# Side-chain variants of a minibinder against a YdhG-like protein

The site on this YdhG-like domain-containing protein from Bacillota posed a mixed chemical problem. A loop tryptophan and other aromatic rings lay among lysines, asparagines and an arginine, so a partner had to cover nonpolar surface without stranding the polar groups beside it. Variants of a 74-residue helical minibinder were compared at this site. All structures and binding outcomes came from computation, not experiment.

Target sequence: MDDIDIYIQQYDSHSQKKLYQLRAIIQELIPDGKEKLSWGVPTYYYKGFLVQFAMNKKHLGFYCSPSAIEHFKERLSDYSTNNKNTIRFALHQDLPIELIKEIIQFRIQENLNQ

Starting binder sequence: HYSEAVLRRLLSLVEAGLAEAQRDGNKNQIKFFRELGSKVRQYKASAAVIWRLQRKYKIPSAKVGALVDAVNDD

Every edit was made in the binder. Each mutant was built from and compared with the current lead, initially the starting design.

## The tryptophan loop and the polar patch

Q29L replaced a helix 2 glutamine that rested against target W39. The mutant's predicted binding paralleled that of the current lead, and the edit was not kept. Leucine touched the same ring, as did binder L67, but the more hydrophobic surroundings brought no evident benefit.

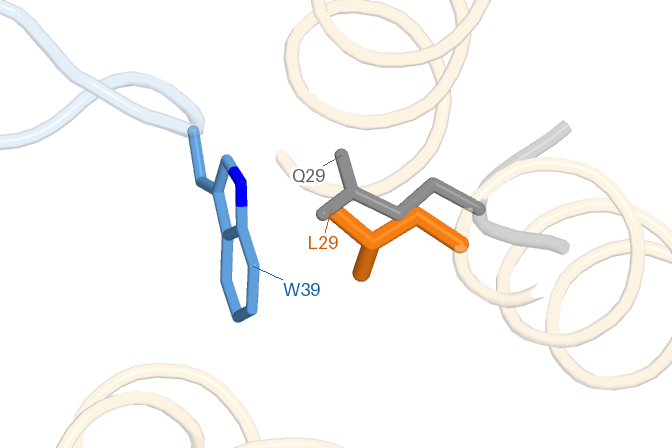
Q29L beside target W39, with the old side chain in gray, the new one in orange and the target in blue. Here and below, any dashes link polar atoms that lie close in one sampled model; some don't hold up in repeat predictions, and the text doesn't count them.

A16F enlarged a helix 1 alanine that also lay against target W39. This edit tended to worsen modelled binding and was dropped. Phenylalanine reached target W39 and G40, and binder L67 again met the tryptophan. Despite these contacts, the ring may have been too bulky for a space suited to a methyl group.

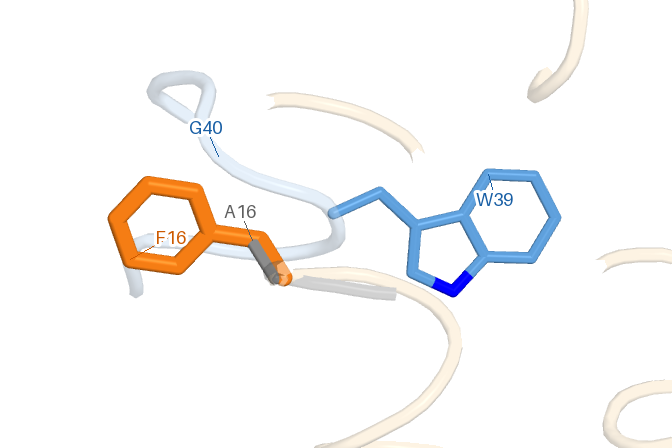
A16F with target W39 and G40.

D69L removed a helix 4 aspartate that formed hydrogen bonds with target N56, H59 and Y63 and a salt bridge with target R88. Of the two designs, the current lead was by far the better predicted binder, and it was retained. The mutant could not be placed reliably on the target. Leucine has neither a charge nor side-chain hydrogen-bonding groups, so loss of the polar network was the likely cause.

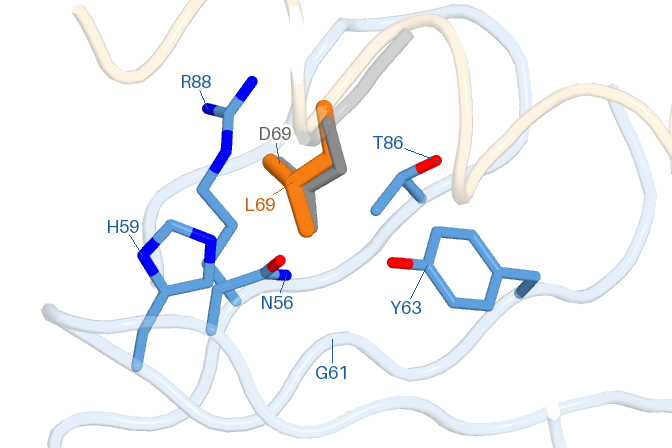
D69L among target N56, H59, Y63 and R88.

## The aromatic surface and the helices facing it

A62E put a glutamate in place of a helix 4 alanine that touched target F49. In short, the prediction was better binding, and the mutant became the current lead. Glutamate still lay against F49 and gained no new partner, so the contacts did not explain the improvement.

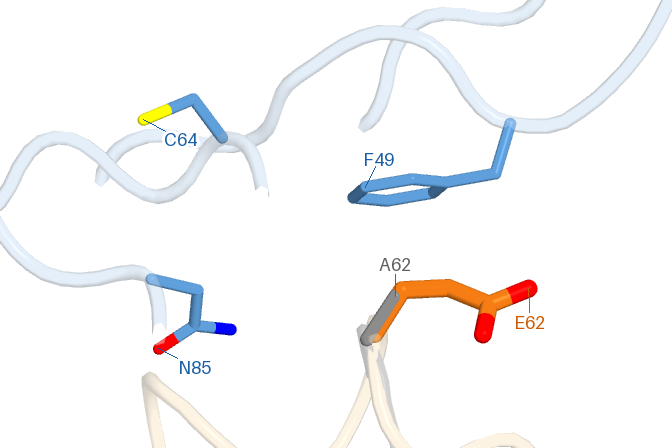
A62E near target F49, C64 and N85.

L13F changed a helix 1 leucine that sat against target G40. The mutant showed essentially unchanged computed binding and was set aside. Phenylalanine contacted target W39 and V41 instead. Binder R9 and the backbone of binder S61 gained hydrogen bonds to target N56 and N85, respectively, while binder Q29 left target W39 and binder A66 left target V41. Gains and losses may have cancelled.

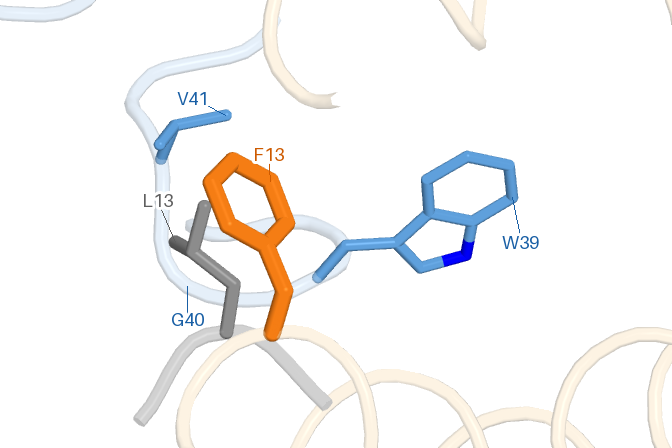
L13F with target W39, G40 and V41.

A66L extended a helix 4 alanine in contact with target V41 and Y63. The model indicated that this edit would probably leave binding untouched, and it was not adopted. Leucine kept both partners and added target W39. Among other shifts, binder L13 and Q29 lost their contacts with that target loop, suggesting that packing was redistributed without being improved.

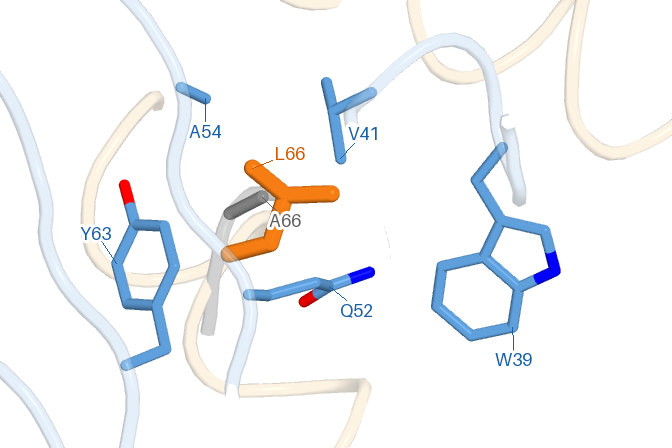
A66L facing target W39, V41 and Y63.

K63R exchanged a helix 4 lysine that hydrogen-bonded to target S38 and Y45 and lay against target W39 and F49. The mutant outperformed the current lead in predicted binding and replaced it. Arginine preserved all these contacts, while binder R9 and S61 gained hydrogen bonds to target N56 and N85. Those bonds had also appeared with L13F, without net benefit. A plausible explanation was that the flat guanidinium group, with its several hydrogen-bond donors, better suited this mixture of rings and hydroxyls.

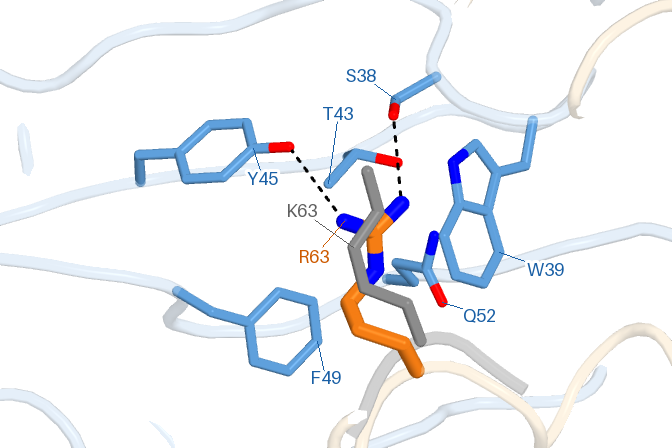
K63R among target S38, W39, Y45 and F49.

F33Q substituted a polar amide for a helix 2 phenylalanine that leaned on target W39. The edit tended to weaken computed binding and was not kept. Glutamine only grazed the tryptophan. Binder F32 and L67 came into contact with it, but apparently could not make up for the lost aromatic pairing.

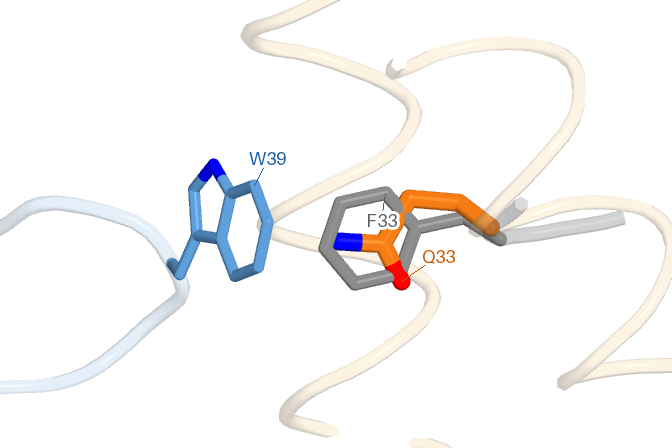
F33Q beside target W39.

K39L and A66H were made together. Binder K39, in helix 2, had no consistent target partner, whereas binder A66 touched target V41 and Y63. Between this mutant and the current lead, the better predicted binder was the mutant, and both edits were carried forward. Binder L39 likewise made no lasting contact. Histidine kept the alanine's partners, reached target W39 and hydrogen-bonded to its backbone. Binder R63 also gained contact with target Q52, while binder D69 lost its packing against target H59. The backbone bond, which a leucine side chain could not supply, offered a possible reason, but neither edit was tested alone.

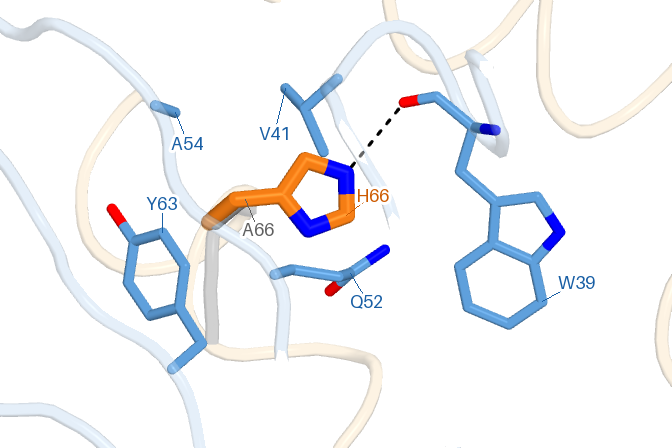
A66H with target W39, V41, Q52 and Y63.

## Helix 4 and the loop before it

E62V placed a branched hydrophobic residue where glutamate met target F49. The prediction, in brief, was little or no change, and glutamate stayed. Valine touched target F49 and S65, and its backbone hydrogen-bonded to target N85, which lost contact with binder W51. A negative charge at binder position 62 thus seemed unnecessary in this background.

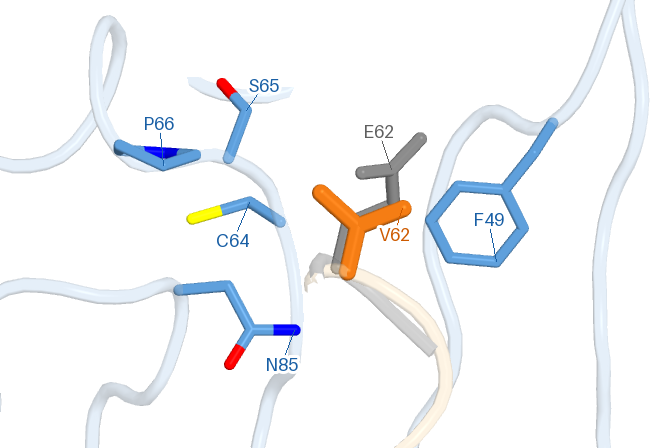
E62V near target F49, S65 and N85.

H66L and D69L replaced both the histidine bonded to the target W39 backbone and the aspartate linking target N56, H59, Y63 and R88. The mutant showed far poorer modelled binding and was discarded. Binder L66 touched target V41 and Y63, and binder L69 touched target Y63, T86 and R88, but the polar bonds at both positions were gone. A new salt bridge from binder D74 to target K57 evidently did not compensate. Because D69L alone had been very damaging, the cost of H66L remained unknown.

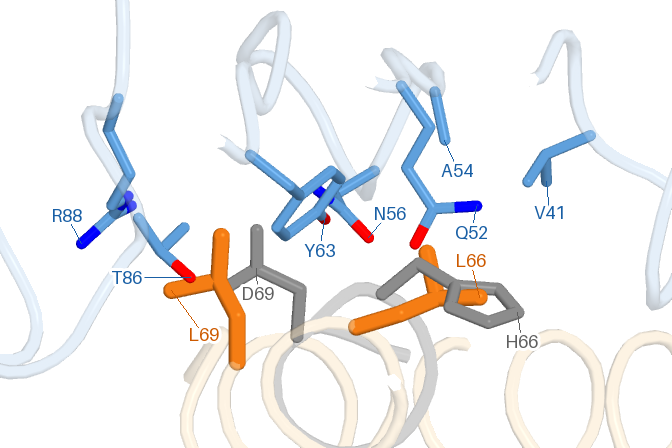
H66L and D69L with target V41, N56, Y63 and R88.

E62G and H66I altered the glutamate beside target F49 and the histidine against target W39, V41 and Y63. With both edits, binding was expected to be severely compromised, so the current lead stood. Glycine made only glancing contacts. Isoleucine lay against target V41, A54 and Y63 but did not engage target W39, which also lost binder Q29 and I59. Glycine may have loosened the helix, and isoleucine could not form the histidine's hydrogen bond, but these effects were not separated.

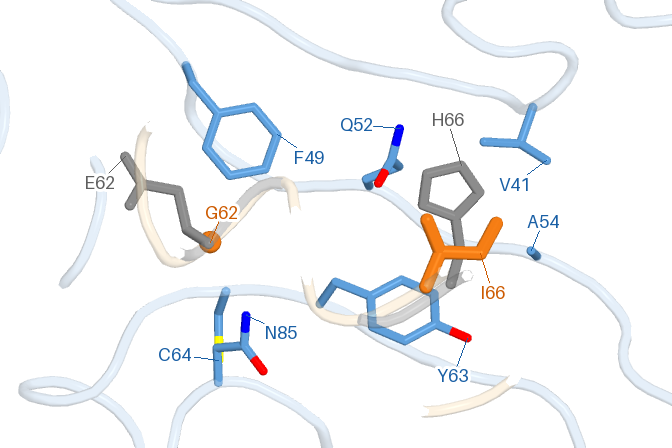
E62G and H66I with target V41, F49, A54 and Y63.

I59Y and G65F enlarged a loop isoleucine touching target W39 and a helix 4 glycine that skimmed target Y63, N85 and T86. The mutant greatly underperformed the current lead in predicted binding, and neither edit was kept. Tyrosine remained on W39, while phenylalanine took over the contacts of binder W51 with target K84 and N85. Binder A16 also lost the target tryptophan as other side chains gained it. Crowding was a reasonable inference, although either edit could have been responsible.

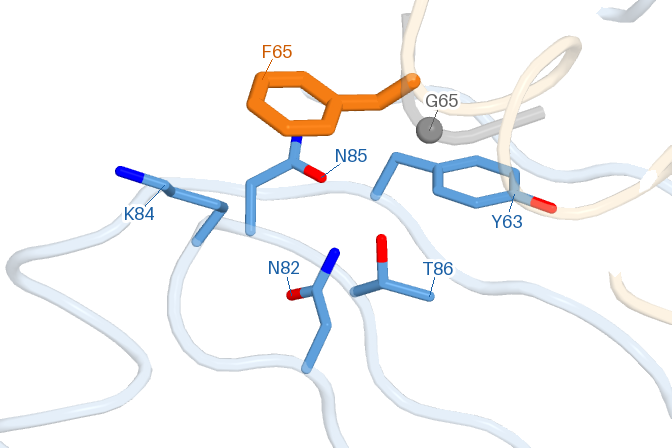
G65F near target Y63, K84, N85 and T86.

## Helix 3 and the two ends of helix 4

W51Y exchanged the helix 3 tryptophan lying against target K84 and N85. This edit tended to leave computed binding alone and was not adopted. Tyrosine retained K84 and hydrogen-bonded to target N82 and N85, while binder R63 lost target Q52. The new bonds may have done little more than replace bonds to water.

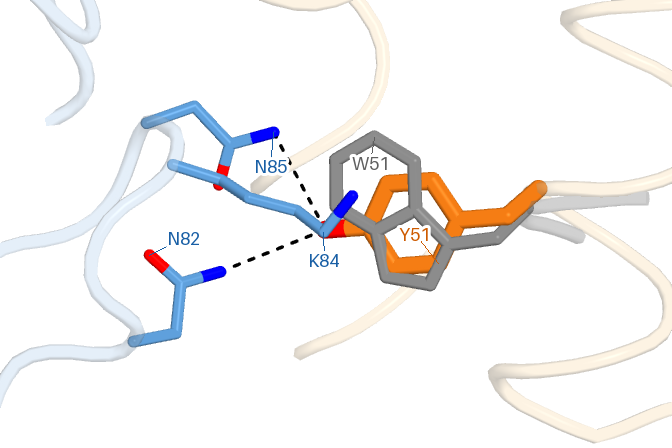
W51Y with target N82, K84 and N85.

E62A returned the glutamate beside target F49 to the starting alanine. Neither the mutant nor the current lead emerged as the better predicted binder, so glutamate remained. Alanine kept the F49 contact. The earlier advantage of glutamate apparently depended on the rest of the sequence, in a way the contacts did not reveal.

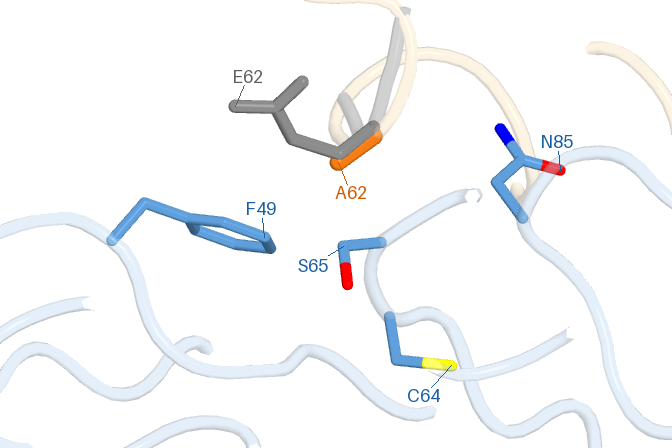
E62A near target F49, C64, S65 and N85.

D69S and D73P removed two aspartates. The first linked target N56, H59, Y63 and R88. The second, in the binder's terminal loop, touched target N56 and K57 and hydrogen-bonded to the K57 backbone. In short, the prediction was worse binding, and the pair was dropped. Serine kept only target Y63, including a hydrogen bond, proline scarcely reached the target, and binder R63 lost target Q52. The thinner polar network probably accounted for the decline, though each edit's share was unresolved.

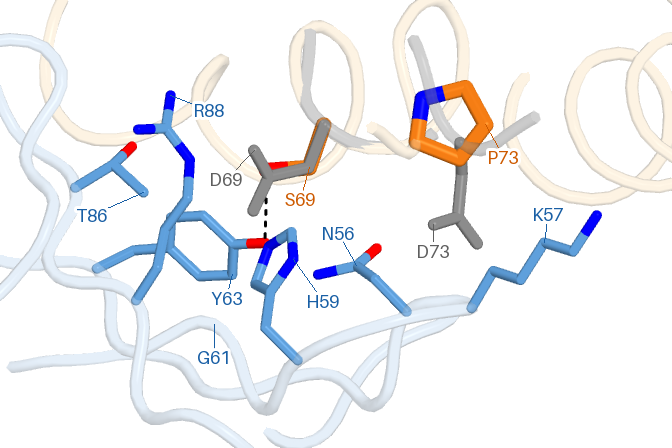
D69S and D73P with target N56, K57, H59, Y63 and R88.

W51Q put a flexible amide in place of the tryptophan against target K84 and N85. The mutant showed about the same predicted binding and was not carried forward. Glutamine only brushed K84. Elsewhere, binder R9 gained packing against target N56 and binder A16 lost target W39. Together with W51Y, this suggested that contacts from binder position 51 contributed little.

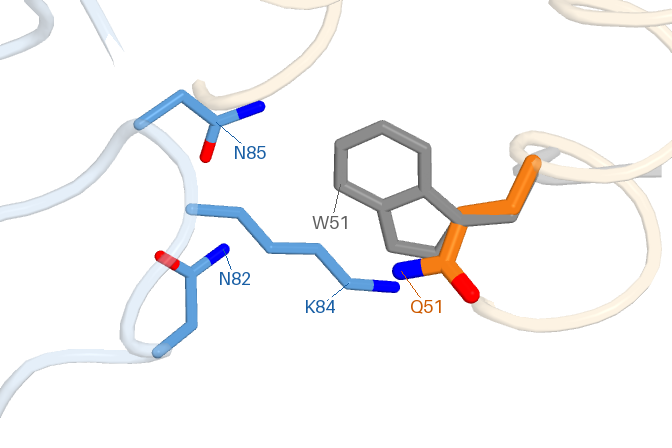
W51Q beside target N82, K84 and N85.

## The assembled interface

The best design carried K39L, A62E, K63R and A66H. Its predicted binding was far better than that of the starting design, and its interface was modelled with confidence.

Final binder sequence: HYSEAVLRRLLSLVEAGLAEAQRDGNKNQIKFFRELGSLVRQYKASAAVIWRLQRKYKIPSERVGHLVDAVNDD

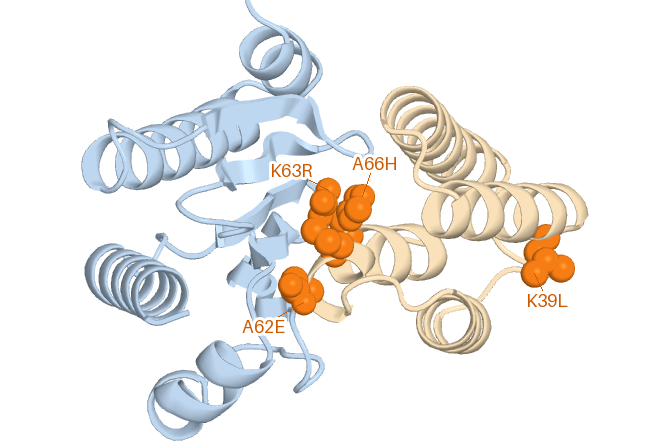
The final complex, with the target in pale blue, the binder in pale orange and side chains that differ from the start as orange spheres.

## What the site asks of a binder

The predictions favored an interface centered on helix 4, with polar groups matched to specific partners. The clearest preference was for aspartate at binder position 69, joining target N56, H59, Y63 and R88. Arginine was preferred to lysine at binder position 63. Histidine at binder position 66 combined packing with a bond to the target W39 backbone, although its advantage was seen only alongside K39L.

Around target W39, the predictions favored a small residue at binder position 16 and an aromatic ring at 33. Binder R9 and E20 supplied further polar contacts but were never varied. Binder positions 13, 29 and 51 tolerated the substitutions tried, and position 62 accepted glutamate, valine or alanine in the final background.

The predictions disfavored leucine at binder position 69 strongly, and also phenylalanine at 16 and glutamine at 33. Other warnings applied only to pairs: glycine at 62 with isoleucine at 66, large aromatics at both 59 and 65, and loss of the aspartates at both 69 and 73. No single edit toward a more hydrophobic side chain improved predicted binding.